Q: What is the target, and where does the binder sit on it?

A: It is a DUF551 domain-containing protein from Gammaproteobacteria, possibly just one domain of it. The binder, a nanobody, covers several strands and nearby loops, including the C-terminal tail. Every structure here is predicted, and every binding outcome is inferred from those structures rather than measured.

Q: Here are the sequences, each numbered sequentially rather than by an antibody scheme.

Target: MTTPETIQDIEIYAKNLKLADIRSWLESCFTSVETAQSGKVVHDLILDGNIPLMIVENAVGKAWTSIWFKSPHTPWSDDRECARSLQSFAGCRVRANAAPWSDGEDMDEWWQVTESGEESTVSWPNAG

Starting binder: EVQLVESGGGLVQAGGSLRLSCVASGITSSLDLMAWYRQPPGNERDWVATIFGLMPFFADSVKGRFTVSRDNAKNTLYLQMNSLEPEDTATYYCWDPRRKIWGQGTLVTVSS

This is the structural model for those sequences.
């Protein structure tokens, strides 16, 4: 029996990126970007009328902003493609989970694209 | 108005396990961003874990021993604590960052 949890949302983490830059990037990728609810550090948006997005500033170690697209209906096929799009737009460091099927042993292993666009696997010990 | 109520604390021997629950009442949306903190006696609250979307994050001191999960149907966040050490003794709180609310706390005492 196939379960819904195999349908992939996209979650990426961007280093030292301001909300205004994230919004500009989203406007380059989607037709509409609407704020549903916004606090000081947690921001809920709706993209193209039907894609919920949650942004949490300072989500990990004060330098990292988490960006969670709560829908599979984004322009990207996986987290890494999404991360590359943001890095290309903003020149920021972006991380995504290295193995979306991993569920225990190597959850601190992440994929990363650097500010200069270099891709690698890194250890993020707090993750997982 | 949303309220968070922790439960499951108690006295446990070192090496033991406890499962804490945080039940959200009055909530109108899912528990898609929640955290656990703890306050050891005489100290400030320390971050323990956060669950963000599908990804949990943990403090170094608990990684590998604690896990976090949620049951949105029951509006409940869980903290499973294994291989407990006396240094884990603290009042444990759940925290809703979006709404900026704390629970009342549940005391965990780990004796050797």
């Amino acid at each position: 029996m196939t379960t819904p949890e195999t349908i992939q949302d996209i979650e990426i983490y961007a280093k030292n990126l301001k909300l205004a830059d994230i919004r500009s990037w989203l406007e380059s990728c989607f037709t509409s970007v609407e704020t549903a609810q916004s606090g000081k550090v947690v921001h809920d948006l709706i993209l193209d009328g039907n894609i919920p997005l949650m942004i949490v500033e300072n989500a990990v170690g004060k330098a990292w902003t988490s960006i969670w697209f709560k829908s599979p209906h984004t322009p990207w096929s996986d987290d890494r493609e999404c991360a590359r799009s943001l890095q290309s737009f903003a020149g920021c460091r972006v991380r995504a989970n290295a193995a979306p099927w991993s569920d225990g042993e190597d959850m601190d292993e992440w994929w990363q694209v650097t500010e200069s666009g270099e891709e690698s696997t890194v250890s993020w010990p707090n993750a997982g | 108005e949303v309220q968070l109520v922790e439960s499951g604390g108690g006295l446990v021997q070192a090496g033991g396990s406890l499962r804490l629950s945080c039940v959200a009442s009055g909530i109108t949306s899912s528990l898609d961003l929640m955290a656990w903190y703890r306050q050891p006696p005489g100290n400030e609250r320390d971050w323990v874990a956060t669950i963000f979307g599908l990804m949990p994050f943990f403090a170094d001191s608990v990684k590998g021993r604690f896990t976090v999960s949620r049951d949105n149907a029951k509006n409940t966040l869980y903290l499973q604590m294994n291989s407990l050490e006396p240094e884990d003794t603290a009042t444990y709180y759940c925290w809703d960052p979006r709404r900026k609310i704390w629970g009342q706390g549940t005391l965990v005492t780990v004796s050797s």

Should F57->Y in the binder be considered a gain-of-binding variant?

A: No, it is predicted to lose binding. F57, in CDR2, nestles against the target's Y13, V60, W110, W124 and A127. With tyrosine, the binder has no reliable placement, perhaps because this largely nonpolar pocket accommodates a hydroxyl poorly.

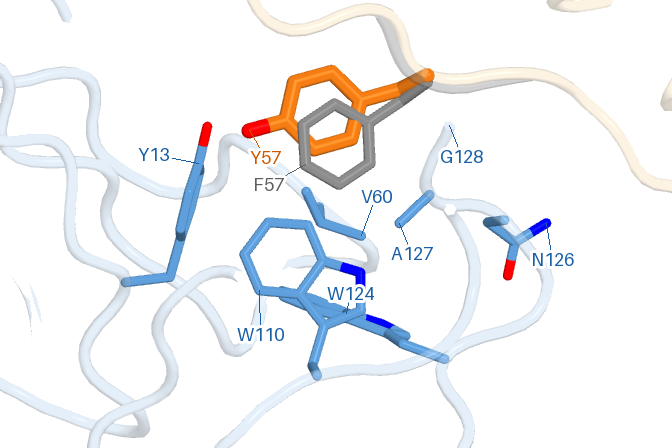
F57->Y laid onto the earlier pose, with the old side chain gray, the new one orange, and target residues including Y13, V60 and W110 blue. Here and below, any dashes link polar atoms that lie close in one sampled model; the text counts only contacts that most of the models share.

Q: Give me a call on F57->L: keep, cut, or indifferent?

A: Cut; predicted binding worsens, and the pose is again uncertain. Leucine is hydrophobic but smaller, which suggests that the pocket needs the broad surface of the ring.

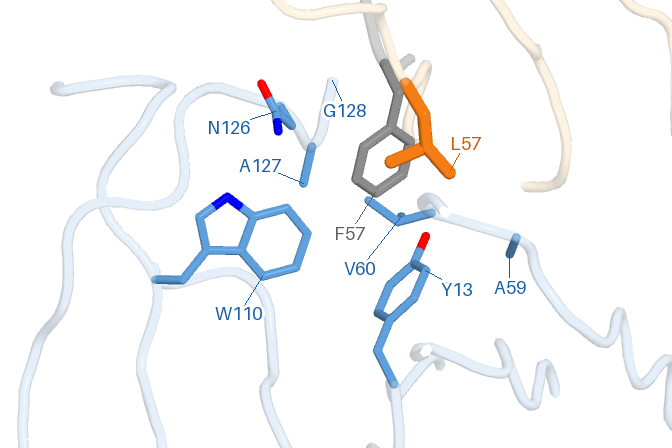
F57->L near the target's Y13, V60 and W110.

Q: Is it true, as my colleague thinks, that R98->N binds more poorly than the best design so far?

A: Yes, according to the prediction. R98, in CDR3, rests on the target's V42 and forms a salt bridge with its D44. Short, neutral asparagine probably cannot replace either contact, and no dependable pose emerges.

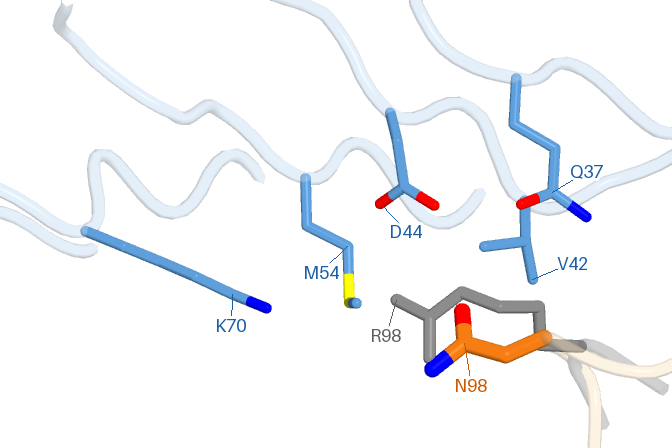
R98->N near the target's V42, D44 and K70.

Q: Does L54->R count as a gain of binding?

A: No, the predicted effect is neutral, so L54 stays. In CDR2, arginine retains leucine's backbone hydrogen bond to the target's E11 and adds salt bridges to its E11 and D79. The contacts do not explain why these bring no benefit.

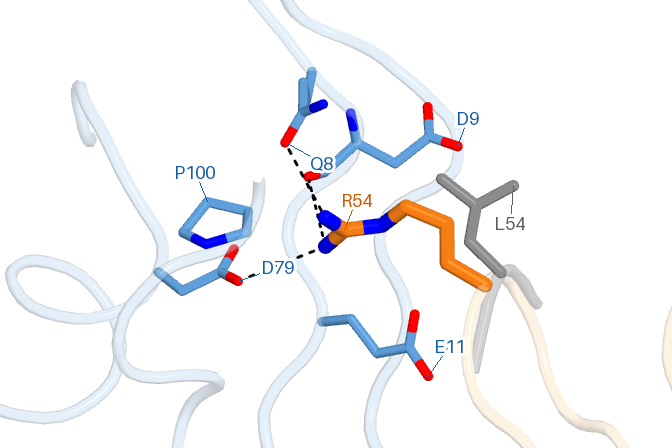
L54->R near the target's D9, E11 and D79.

Q: Keep, cut, or indifferent on K100->D?

A: Keep; modelled binding improves. K100, in CDR3, has no stable partner, while aspartate just grazes the target's K40. Replacing a positive charge with a negative one near that lysine plausibly helps. Elsewhere, the binder's F52 gains contact with the target's E11, and its L54 loses the hydrogen bond there.

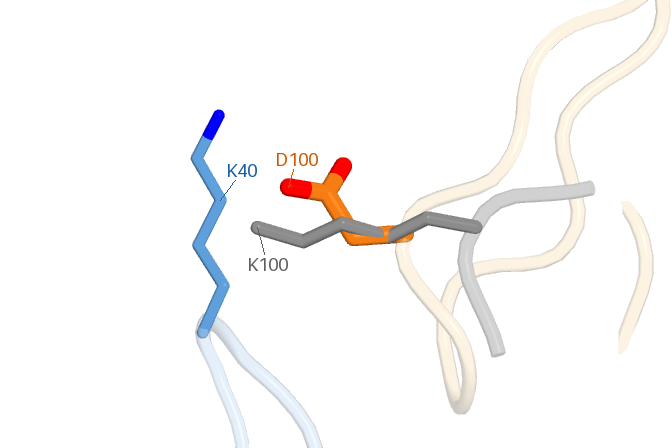
K100->D near the target's K40.

Q: Is my colleague right that G53->R binds more poorly than the best design so far?

A: No, it is predicted to bind more strongly and is carried forward. Glycine makes no lasting contact from this CDR2 position. Arginine pairs with the target's D9 and E11 and lies against its W68, apparently suiting both the acids and the ring. The improvement comes despite some losses, including the backbone hydrogen bond from binder P56 to target G128.

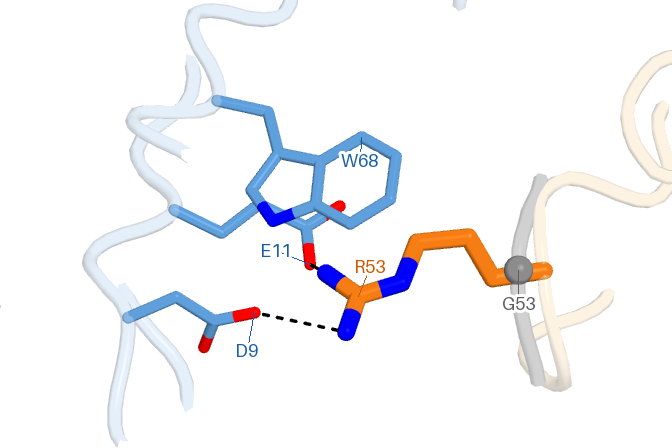
G53->R near the target's D9, E11 and W68.

Q: Should D100->Q be considered a gain-of-binding variant?

A: No, it suffers a large predicted loss. In the best design so far, D100 now forms a salt bridge with the target's K40. Glutamine still touches that lysine but cannot form the bridge, so the charge seems to be what matters.

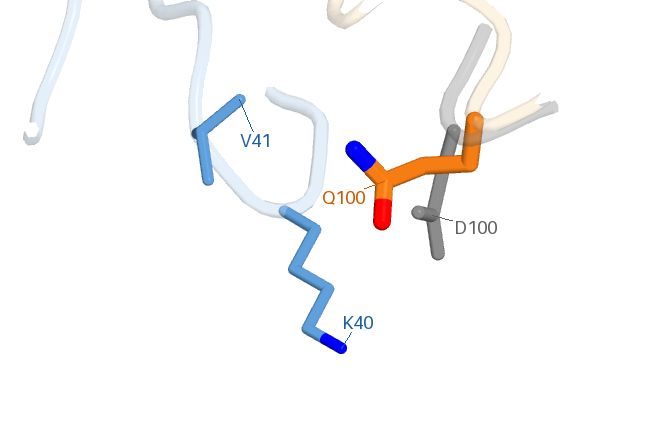
D100->Q near the target's K40 and V41.

Q: What is your call on R98->L?

A: Cut; computed binding worsens sharply, leaving no trustworthy pose. Leucine could in principle cover the target's V42, but, like asparagine, it offers no charge to pair with D44.

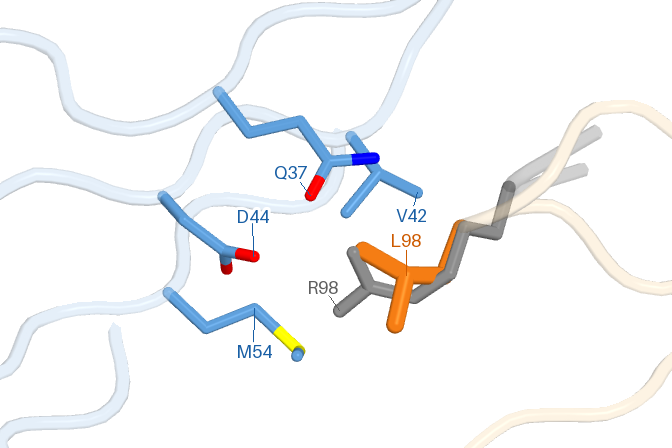
R98->L near the target's V42, D44 and M54.

Q: My colleague thinks F57->L weakens the current design. Is that true?

A: Yes, predicted binding falls. This time there is a pose to inspect: leucine keeps the target's Y13 and V60 but loses W110 and W124. That supports the idea that phenylalanine spans the pocket.

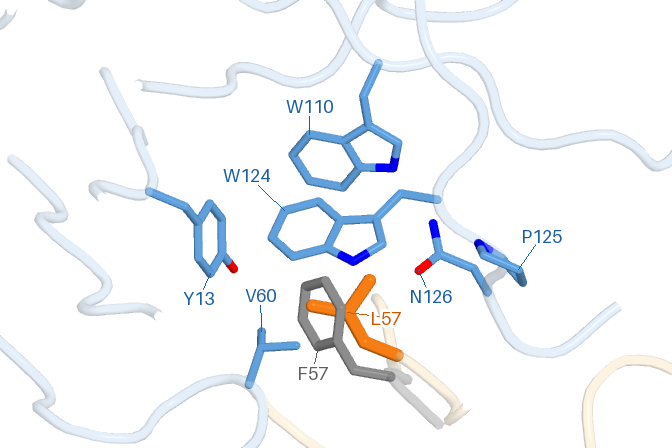
F57->L near the target's Y13, V60, W110 and W124.

Q: Is M55->R a gain-of-binding variant?

A: Yes, it gains binding in the prediction and is kept. Like methionine, arginine at this CDR2 position leans on the target's W110, and it adds a salt bridge to E11. Either the charge or a better fit against that surface could be responsible.

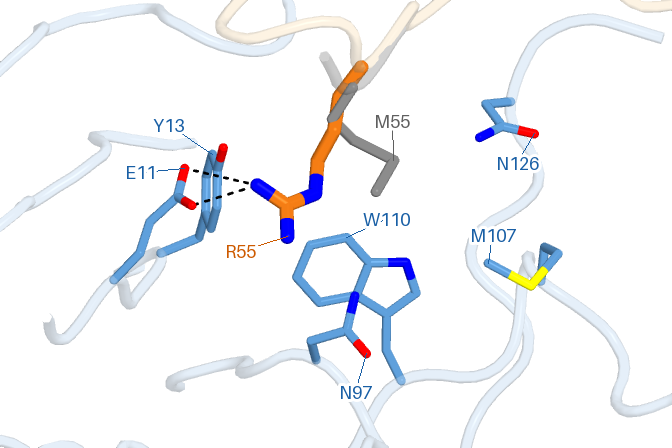
M55->R near the target's E11, Y13 and W110.

Q: Keep, cut, or indifferent on F58->L?

A: Indifferent; modelled binding is flat, and F58 stays. Both side chains lie along the target's N126 and A127, so this CDR2 contact with the tail does not appear to need a ring.

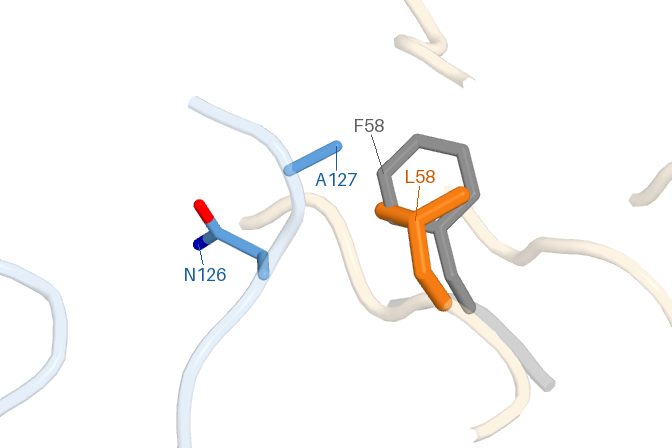
F58->L near the target's N126 and A127.

Q: Do P56->N, P97->I and R98->K together weaken binding, as my colleague thinks?

A: Yes, the variant is predicted to bind more poorly. In CDR2, N56 loses proline's faint contact with the target's N126 and A127. In CDR3, I97 brushes the target's V56 as well as V41 and V42, while K98 keeps V42 but loses the bridge to D44. That bridge is a plausible cause, though the three substitutions cannot be separated.

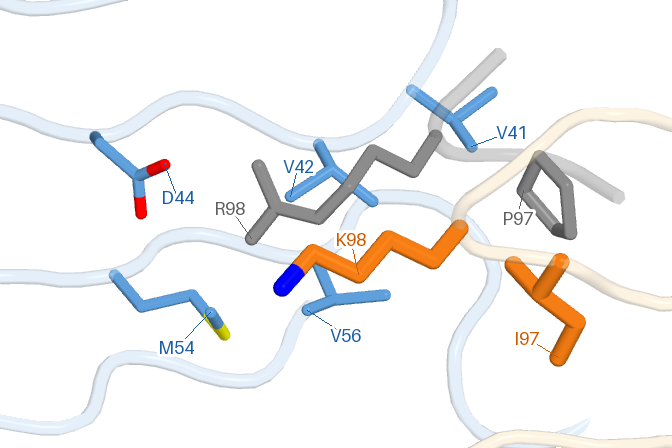
R98->K and P97->I near the target's V41, V42, D44 and V56.

Q: Does R53->I count as a gain of binding?

A: No, it loses predicted binding. Isoleucine preserves the contact with the target's W68 but gives up the bridges to D9 and E11. Covering the tryptophan alone seems insufficient.

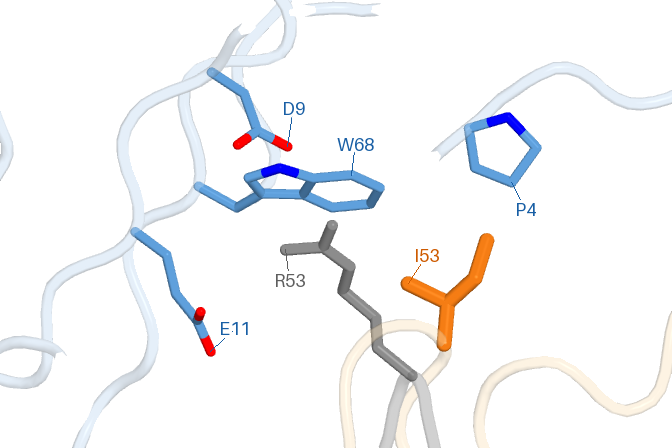
R53->I near the target's D9, E11 and W68.

Q: Give me a call on P56->T.

A: Keep; computed binding improves. Proline skims the target's N126 and A127, and threonine only N126, so direct contacts do not explain the gain. The binder's neighboring R55 gains packing against target E11, possibly because the loop settles differently without proline.

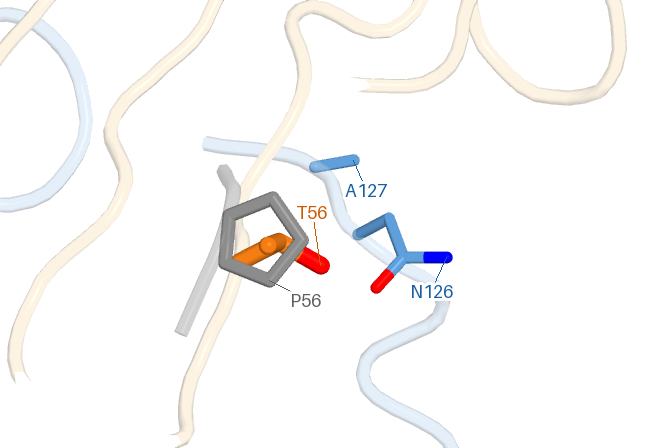
P56->T near the target's N126 and A127.

Q: My colleague expects R55->L to bind more poorly than the best design so far. Does it?

A: No, predicted binding is comparable, and R55 stays. Leucine retains the target's Y13 and W110 but loses N97 and the E11 bridge. Meanwhile, binder T56 gains a hydrogen bond to the backbone of target G128, and binder R53 loses its bridge to D9. Charge at position 55 therefore looks dispensable.

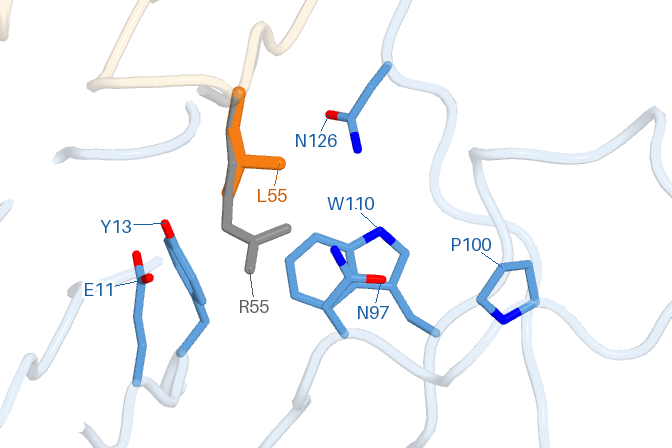
R55->L near the target's E11, Y13, N97 and W110.

Q: Should T50->K be considered a gain-of-binding variant?

A: No, predicted binding drops steeply. T50, in CDR2, sits against the target's A59 and hydrogen-bonds to its backbone. With lysine there is no convincing pose, probably because a long, charged side chain does not fit so close to that loop.

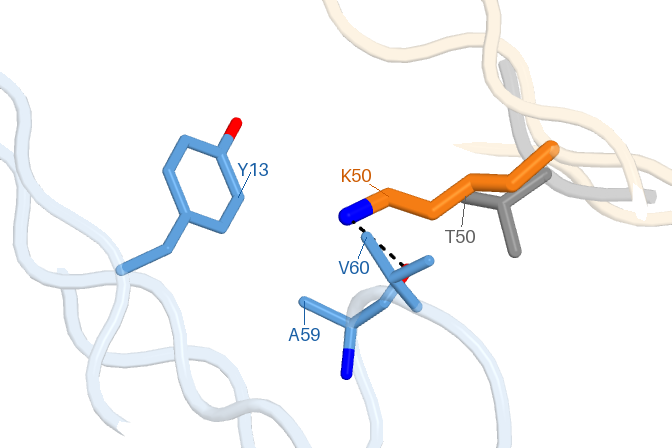
T50->K near the target's Y13, A59 and V60.

Q: Keep, cut, or indifferent on L54->S, F58->Y and P97->F together?

A: Keep; predicted binding improves. Position 54 has no steady contact before or after, and position 58 shifts from the target's N126 to A127. Where P97 only brushes the target's V41 and V42, phenylalanine settles onto V41, V56 and A59. Covering this hydrophobic patch may help, but no variant isolates that substitution.

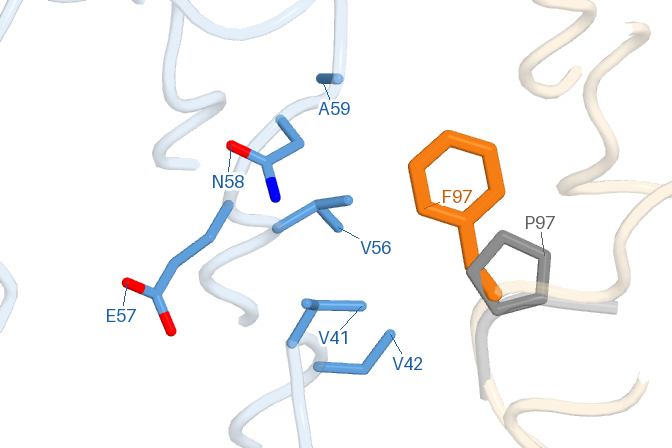
P97->F near the target's V41, V56 and A59.

Q: Which design is best overall?

A: That last variant, which is predicted to bind far better than the start, with a confidently modelled interface. It carries G53->R, L54->S, M55->R, P56->T, F58->Y, P97->F and K100->D.

Its sequence is: EVQLVESGGGLVQAGGSLRLSCVASGITSSLDLMAWYRQPPGNERDWVATIFRSRTFYADSVKGRFTVSRDNAKNTLYLQMNSLEPEDTATYYCWDFRRDIWGQGTLVTVSS

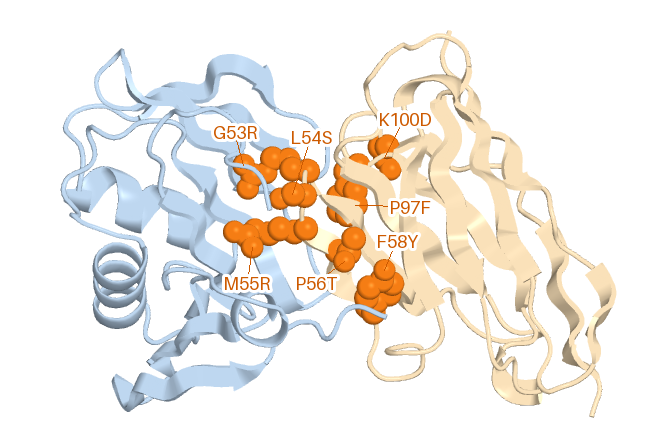
The final complex, with the target pale blue, the binder pale orange, and side chains that differ from the start as orange spheres.

Q: What does this target want from a binder?

A: The predictions favor hydrophobic packing flanked by well-placed charges. In CDR2, they favor phenylalanine at 57 for the target's Y13, V60, W110 and W124 pocket, small hydrogen-bonding threonine at 50 against its A59, and arginine at 53 by its E11 and W68. In CDR3, they favor arginine at 98 for the target's D44 and aspartate at 100 for its K40. Phenylalanine at 97 suits the valine-rich patch, though its evidence comes from a combined variant.

Binder position 55 accepts arginine or leucine against the target's W110, threonine beats proline at 56, and 54 and 58 appear tolerant. The predictions argue against shrinking or hydroxylating F57, putting lysine at 50, or giving up the salt bridges at 53, 98 and 100. As arginine at 54 shows, an extra salt bridge does not by itself promise better predicted binding.